The target is a bacterial DUF2380 domain-containing protein.

Target sequence: MQRLKLISNQRNLLLIFLLFVPSAHADVRMAILNFELKDLTLAPGTEAELERTASIAPLLRNELEKKYGYQIIAIGSHIQEKADVSVGYLFGHADVAADLCKQHGADWIVAGRLHKPSFLFAYIIAHLTNCNTKKPAGNYTIEVKGYAKNLTARGVENLAIKINQSIHTE

Starting minibinder sequence: QISREELENLARKYGLDQMFLDDLRREMRELGVELGDDEDDVDEEIYERVFEKVEKEIWARARRIMQ

Backbone model:
């Protein structure tokens, strides 16, 4: 059997390999925890605020996946509830969040909160942790004025921009 | 001057939070923008201008109540 053109094909294989690397972008594998509500107002309205808070993580997962090409790693809500030994535990403990993240095969984890000190506005607060180093990699605060659903979604879009900037300016 | 804590107390007592929401929705509707129960596509610049107007009116009402 004659030698196939293996040597001449090594340049072509390298070129084909470079052309067939499906993305030159960073392979971002990210877990996004469900956000928690911290409502400090004195008035009732927790059902609407719970719904708003519950929308944040799905919106962020979708934004990062669809717009920035992130691979979203699922962590089940029951797993998060078990690991979150007290309200805000994972939000306040980057090392514990990083361990959970690595157990699920992600490189980054987001823990977040909707902080509502007033009936006038709320803040989307998020912590980005590098799960390989177990170190904080970003802390973001996005103000959301009022109750309109698309303004919460707009705040999540802004959060996604900031997260993506932090990861790509390392 | 009225603190944010005092404003929150007045909101609980006199319903300023619901009044703010109702006024915001009415003002936006007058500009042709419906802030409904579903997702709203709102012009952010217009929304923030109306928000500031209605907020100022709520603060003014709170000051009158405290007098």
């Amino acid at each position: 059997m004659q030698r196939l053109k293996l040597i001449s094909n090594q340049r072509n294989l390298l070129l084909i390999f470079l052309l067939f690397v499906p993305s030159a972008h960073a392979d971002v594998r990210m877990a996004i925890l469900n956000f928690e509500l911290k409502d400090l107002t004195l008035a009732p309205g927790t059902e609407a605020e719970l719904e708003r808070t519950a929308s944040i993580a799905p919106l962020l997962r979708n934004e990062l996946e669809k717009k920035y090409g992130y691979q979203i790693i699922a962590i089940g809500s029951h797993i998060q509830e078990k690991a979150d030994v007290s309200v805000g535990y994972l939000f306040g403990h980057a090392d514990v969040a990083a361990d959970l993240c690595k157990q699920h095969g992600a490189d980054w984890i987001v823990a977040g909160r909707l902080h509502k000190p007033s009936f006038l506005f709320a803040y989307i607060i998020a912590h980005l942790t590098n799960c390989n180093t177990k170190k904080p990699a970003g802390n973001y605060t996005i103000e959301v004025k009022g109750y309109a659903k698309n303004l919460t979604a707009r705040g999540v879009e802004n959060l996604a921009i900031k997260i993506n900037q932090s990861i790509h300016t390392e | 001057q009225i603190s944010r804590e005092e404003l929150e107390n007045l909101a609980r007592k006199y319903g300023l939070d619901q009044m703010f929401l109702d006024d915001l929705r009415r003002e936006m509707r007058e500009l042709g923008v419906e802030l409904g129960d579903d997702e709203d596509d709102v012009d952010e610049e217009i929304y923030e201008r109306v928000f500031e107007k209605v907020e100022k009116e709520i603060w003014a009402r709170a000051r009158r109540i405290m007098q």

All structures were computed, and every effect on binding comes from comparing predicted interfaces rather than from measurement.

The first variant changed binder Glu44 to Trp, which tended to worsen predicted binding. The edit replaced an acid in helix 3 with a bulky aromatic ring. Neither this variant nor the starting design could be placed reliably on the target, so no contact explained the decline. The starting design remained the reference, the best design so far and the basis for further edits.

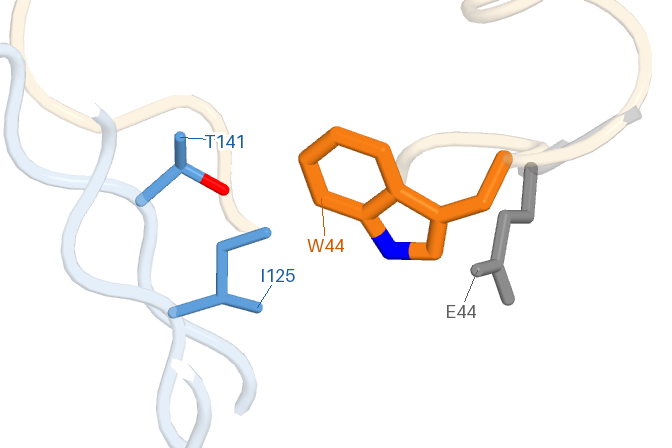
Binder Glu44 to Trp is shown near target Ile125 and Thr141, with the old side chain gray, the new one orange and target residues blue. Dashes in these pictures mark polar contacts in a single prediction; the text follows the consensus of the predictions, so the two can differ.

Applied to the reference, Arg12 to Lys, Gly15 to Glu, Val42 to Ile and Glu55 to Asp disfavored modelled binding. Three edits were conservative, while the one at position 15 put a charged side chain in place of a flexible loop glycine. The binding mode stayed uncertain, and the edits were dropped.

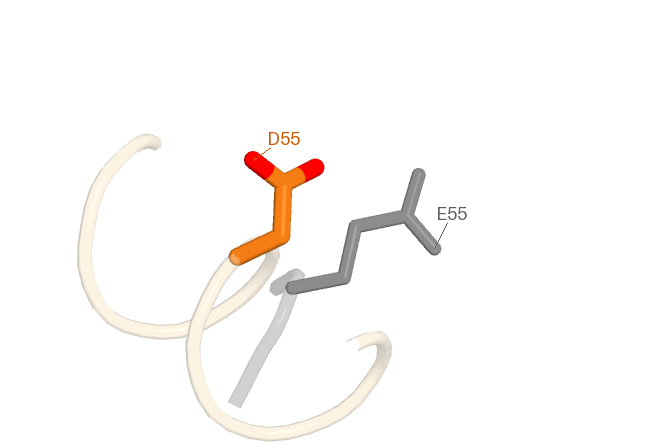
Binder Glu55 to Asp is shown, with no target residue near enough to draw.

Arg4 to Phe, Leu7 to Met, Asp17 to Tyr and Asp41 to Tyr were together expected to weaken binding. Charged binder residues in helix 1, helix 2 and the loop before helix 3 became aromatic, but the added nonpolar surface produced no well-defined complex. The reference was unchanged.

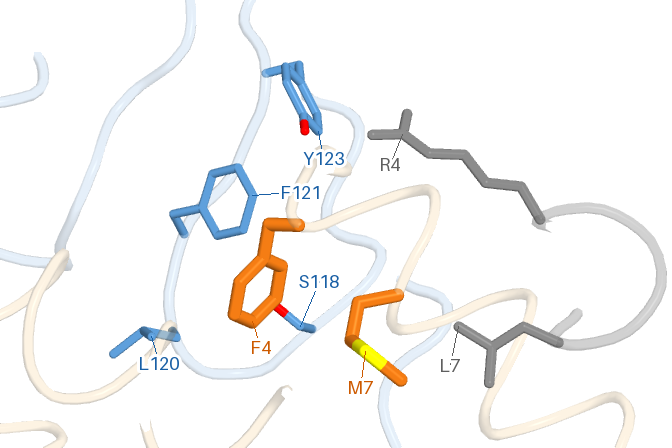
Binder Arg4 to Phe and Leu7 to Met are shown with target Ser118, Leu120, Phe121 and Tyr123.

Next came Asn9 to His, Asp38 to Tyr and Asp41 to Glu, which tended to lower predicted affinity. Besides altering helix 1, these edits gave the binder's loop before helix 3 an aromatic ring and a longer acid. Without a trustworthy pose the cause could not be traced, and none was kept.

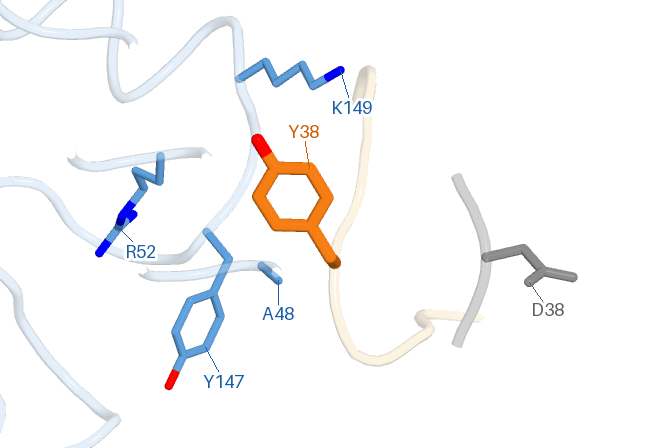
Binder Asp38 to Tyr is shown with target Ala48, Arg52, Tyr147 and Lys149.

Introduced into the reference, Asn9 to Asp, Leu35 to Pro, Val42 to Ile and Ile58 to Val worked against computed binding. Proline restricts a loop's backbone, and valine offers less packing surface than isoleucine, but the binder's placement was too doubtful to implicate either change. The variant was set aside.

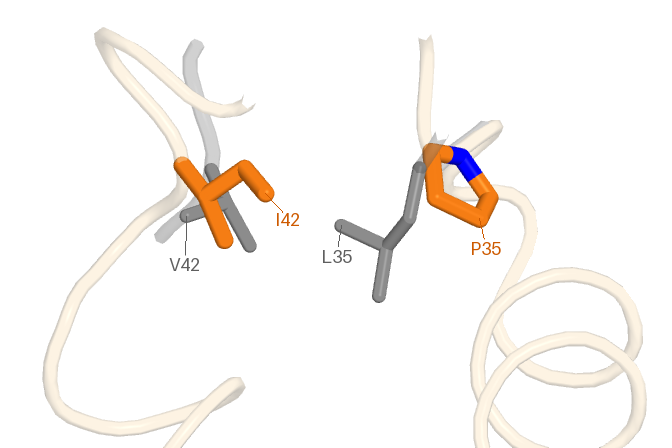
Binder Val42 to Ile and Leu35 to Pro are shown, with no target residue within drawing distance.

Asp38 to Gly alone was expected to leave binding about as it was. This variant could be placed on the target, with binder Gly38 just grazing target Tyr147 and Lys149 from its loop. Glycine has no side chain to pack there, which may be why no advantage emerged. The reference kept Asp38.

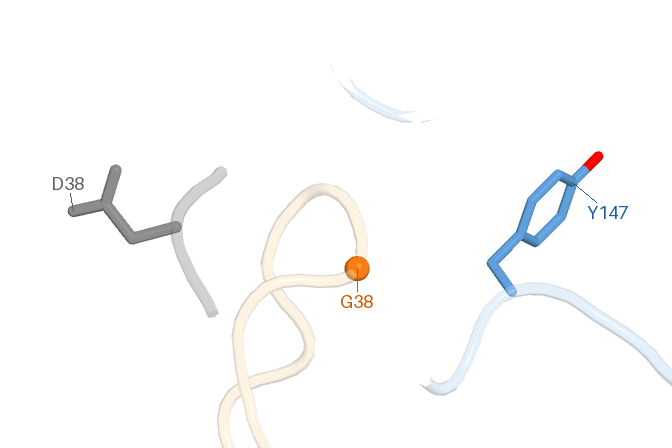
Binder Asp38 to Gly is shown beside target Tyr147.

Another single edit was Phe51 to Val, which tended to worsen modelled binding. Valine is much smaller than phenylalanine and less suited to a helix, so the binder's helix 3 may have lost packing surface or stability. Neither design gave a dependable pose to confirm this, and Phe51 stayed.

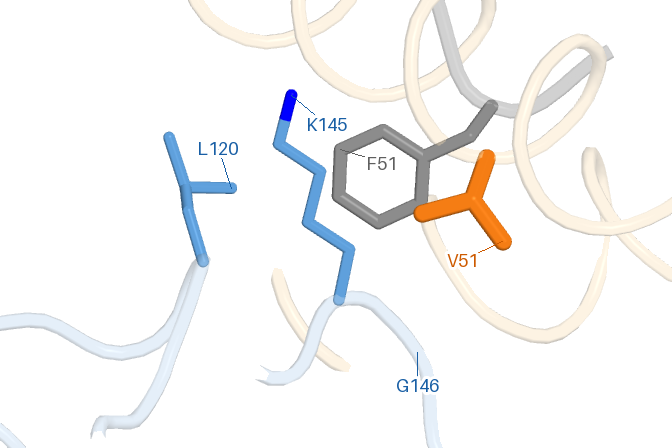
Binder Phe51 to Val is shown with target Leu120, Lys145 and Gly146.

Applied to the reference, Arg4 to Met, Phe51 to Tyr and Glu55 to Trp disfavored predicted binding. The binder lost charges in helices 1 and 3, and gained a hydroxyl at position 51 and a large ring one turn away. Its contacts were unresolved, leaving the result unexplained, and the edits were discarded.

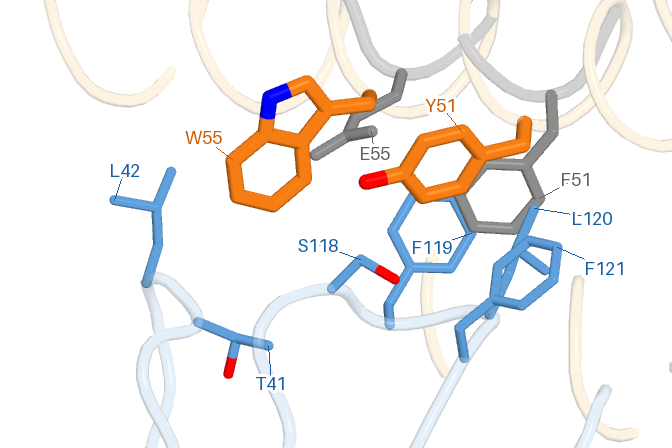
Binder Phe51 to Tyr and Glu55 to Trp are shown with target Thr41, Leu42 and Ser118 through Phe121.

Glu8 to Tyr, Phe20 to Tyr and Val42 to Gln were expected to weaken binding. They placed phenol rings on the binder's first two helices and made a nonpolar loop position polar. Again no credible interface emerged to account for the outcome, and the starting design remained the reference.

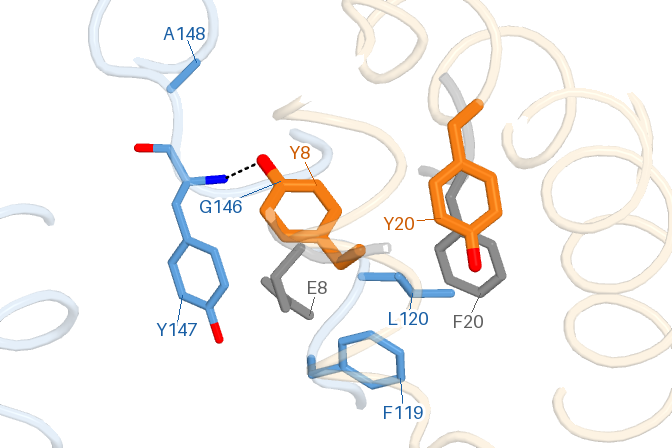
Binder Glu8 to Tyr and Phe20 to Tyr are shown with target Phe119, Leu120 and Gly146 through Ala148.

The next variant combined Arg25 to Lys, Glu39 to Tyr and Glu52 to Asp, which greatly improved predicted binding. Where the reference had no settled position, this binder docked in a defined way. Its loop residue Tyr39 lay against target Ala48, Glu49, Arg52, Tyr147 and Lys149, hydrogen-bonded to target Glu49 and Lys116, and made a backbone-to-backbone hydrogen bond with target Lys149. Binder Asp52 in helix 3 formed a salt bridge with target Lys145, while binder Lys25 in helix 2 only brushed target Tyr147.

Tyrosine suits such a mixed surface because its ring can rest on the aliphatic stems of charged residues while its hydroxyl finds polar partners. Tyr39 was therefore a plausible main contributor, although no variant isolated it. All three edits were carried into the new reference.

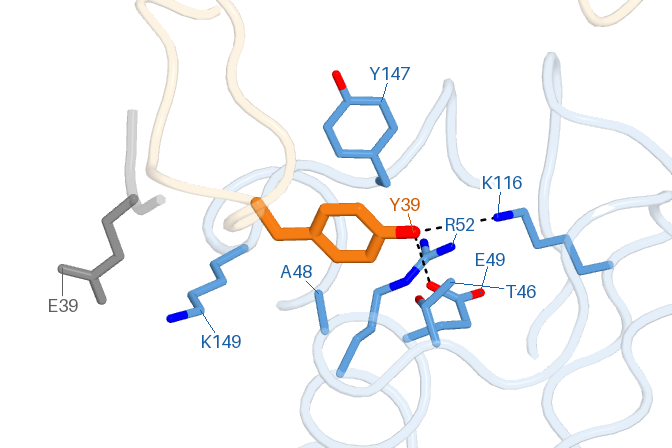
Binder Glu39 to Tyr is shown with target Ala48, Glu49, Arg52, Lys116, Tyr147 and Lys149.

Made on that reference, Glu8 to Asn, Leu31 to Glu and Ala60 to Arg strongly disfavored computed binding. In helix 1, binder Glu8 had rested against target Pro117 and Tyr123 and hydrogen-bonded to the latter. The shorter, neutral Asn8 kept that bond and the proline contact and added a bond to target Ser118, but no longer packed against the tyrosine. Binder positions 31 and 60 had no consistent target contact before or after.

Elsewhere, binder Arg4 lost its hydrogen bond to target Tyr123, binder Gln18 left target Phe119, and the backbone of binder Gly36 lost its bond to target Tyr147. Such scattered losses suggested that the binder had shifted as a whole. The edits were not kept.

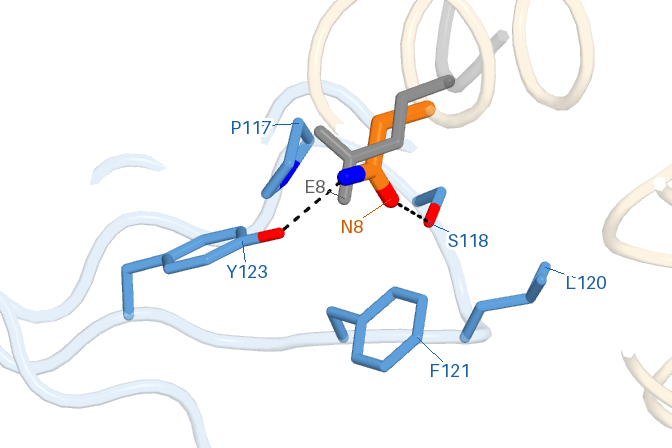
Binder Glu8 to Asn is shown with target Pro117, Ser118, Leu120, Phe121 and Tyr123.

Asp17 to Thr, Gly36 to Trp, Val42 to Asn and Asp52 to Ile were expected to weaken binding severely. Every edited residue had been at the interface. Binder Asp17 had touched target Ser118 and Phe119 and hydrogen-bonded to the latter's backbone, while binder Gly36 had bonded through its own backbone to target Tyr147. Binder Val42 had nestled against target Ala148 and Leu151, with a backbone bond to target Asn150, and binder Asp52 had paired with target Lys145.

The variant no longer docked reliably. Removing acids, crowding a glycine site and making a hydrophobic contact polar could each have contributed, and the reference stood.

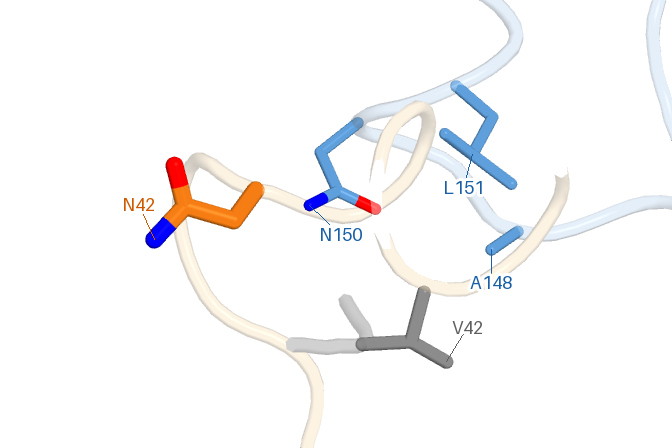
Binder Val42 to Asn is shown with target Ala148, Asn150 and Leu151.

Then came Asp22 to Arg, Met28 to Leu, Leu31 to Glu and Asp38 to Glu, which tended to improve modelled binding. The three helix 2 positions made no lasting target contact in either design, and binder position 38 merely traded a glancing contact with target Lys149 for similar ones with target Ala48 and Tyr147.

The surrounding loop changed more. Binder Leu35 came to rest on target Tyr147, binder Asp40 paired backbones with target Lys149, and binder Tyr39 exchanged its contacts with target Glu49 for packing against target Glu51. A better-seated loop may have outweighed the loss of the bond between binder Arg4 and target Tyr123. All four edits entered the reference, including Leu31 to Glu, whose earlier appearance in a much poorer variant showed how little a group's result says about each member.

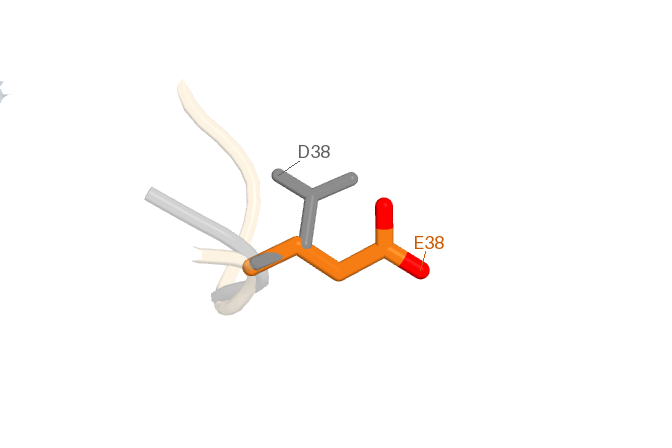
Binder Asp38 to Glu is shown, with no target residue close enough to include.

Applied alone to the updated reference, Leu10 to Ile favored predicted binding. Neither side chain at this helix 1 position consistently reached the target. Even so, binder Arg4 regained its hydrogen bond to target Tyr123, and binder Trp59 settled against target Phe121. Isoleucine branches closer to the backbone than leucine and may have adjusted how the binder's helices sat together. The edit was carried forward.

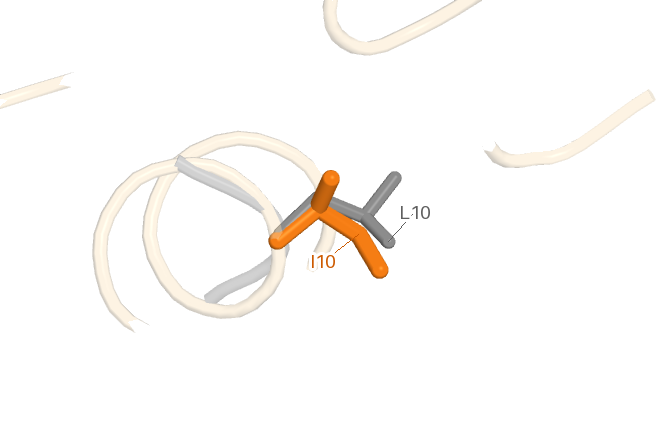
Binder Leu10 to Ile is shown, with no target residue in drawing range.

Ile2 to Phe, Val33 to Ile, Glu38 to Asp and Phe51 to Trp were expected to weaken binding sharply. Binder Phe51 had fitted against target Leu120, Phe121 and Lys145, and the larger Trp51 kept those partners while also reaching target Gly146. However, binder Glu48 lost its salt bridge to target Lys145, and binder Leu21 came away from target Phe119.

Binder positions 2 and 33 remained without steady contacts, and position 38 stayed marginal. The indole may thus have displaced neighboring interactions, though indirect effects of the other edits could not be excluded. The reference was retained.

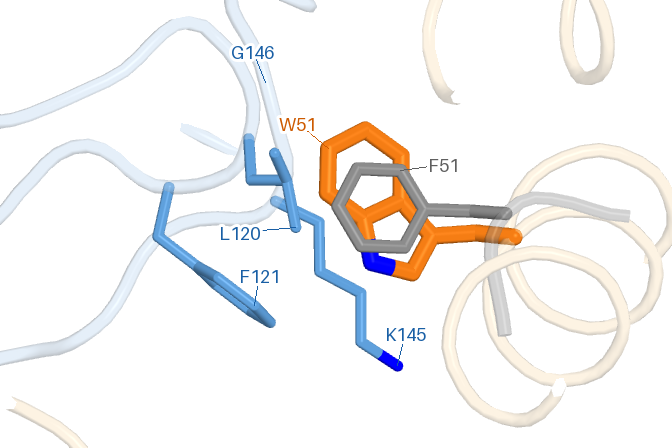
Binder Phe51 to Trp is shown with target Leu120, Phe121, Lys145 and Gly146.

Another variant carried Gln18 to Met, Phe20 to Met, Tyr39 to Asn and Asp41 to Glu, which greatly worsened computed binding. Binder Tyr39 had spanned target Ala48, Glu51, Arg52, Tyr147, Lys149 and Thr152, whereas the small Asn39 only touched target Ala148 and paired backbones with target Lys149. Binder Glu41 still met target Asn150 but lacked the bond that Asp41 had made to its backbone. In helix 2, binder Met18 stayed on target Phe119, while binder Met20 kept target Leu120 but exchanged Phe119 for Phe121.

Binder Leu21 also left target Phe119, binder Glu44 left target Asn150, and the salt bridge from binder Glu48 to target Lys145 broke. New packing of binder Leu21 and Leu24 against target Leu120, and a backbone bond from binder Asp40 to target Asn150, evidently did not compensate. Loss of the aromatic rings was a likely but unproven cause, and the edits were dropped.

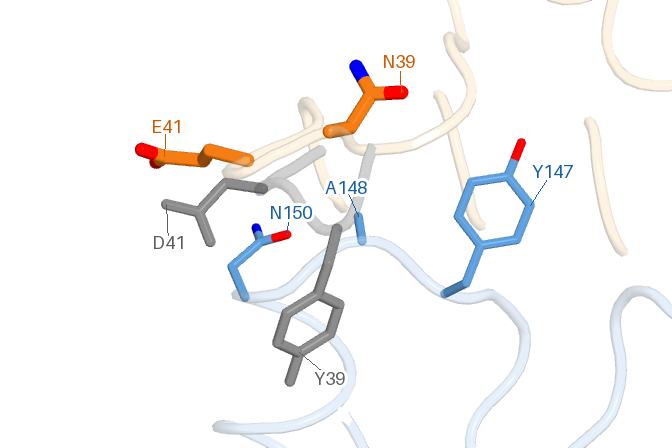
Binder Tyr39 to Asn and Asp41 to Glu are shown with target Tyr147, Ala148 and Asn150.

The best design overall carried Leu10 to Ile, Asp22 to Arg, Arg25 to Lys, Met28 to Leu, Leu31 to Glu, Asp38 to Glu, Glu39 to Tyr and Glu52 to Asp. It had a confidently modelled interface and was predicted to bind far better than the start.

Final sequence: QISREELENIARKYGLDQMFLRDLKRELREEGVELGDEYDDVDEEIYERVFDKVEKEIWARARRIMQ

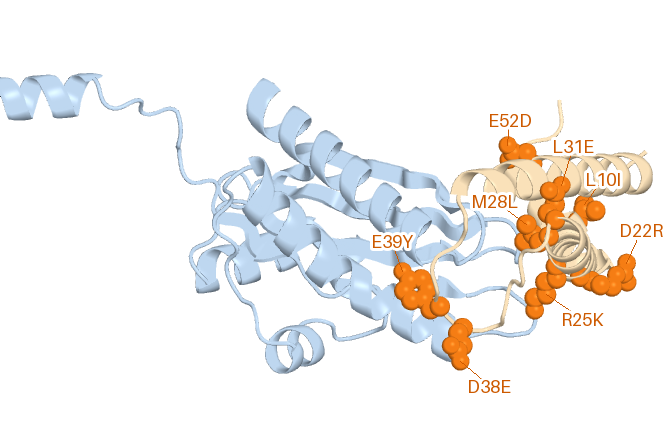
The whole final complex is shown with the target pale blue, the binder pale orange and the side chains that differ from the start as orange spheres.

The predictions favored a binder that covered target Pro117 to Tyr123 with its helices and followed target Lys145 to Arg154 with a loop and helix 3. On the first stretch, binder Phe20, Leu21, Phe51 and Trp59 supplied hydrophobic surface for target Phe119, Leu120 and Phe121. Charged side chains bordered that patch: binder Arg4 and Glu8 bonded to target Tyr123, with Arg4 also pairing with target Glu143, and binder Arg12 and Asp17 bonded to the target backbone.

Along the second stretch, the favored binder loop had tyrosine at 39 to bridge across to the target helix bearing Arg52, nonpolar residues at 35 and 42, glycine at 36, aspartate at 41 and a backbone free to hydrogen-bond. In helix 3, binder Tyr47 lay against target Lys145 and Leu151, and acids at binder positions 44, 48 and 52 complemented target Lys145 and Arg154.

The predictions disfavored shrinking binder Phe51 to valine. With the caveat that the edits came in groups, they also argued against enlarging that residue, removing the rings at binder positions 20 and 39, shortening Glu8, putting bulk at 36, making 42 polar or giving up the acids at 17 and 52. Away from the interface, they supported trying subtle hydrophobic changes such as isoleucine at binder position 10.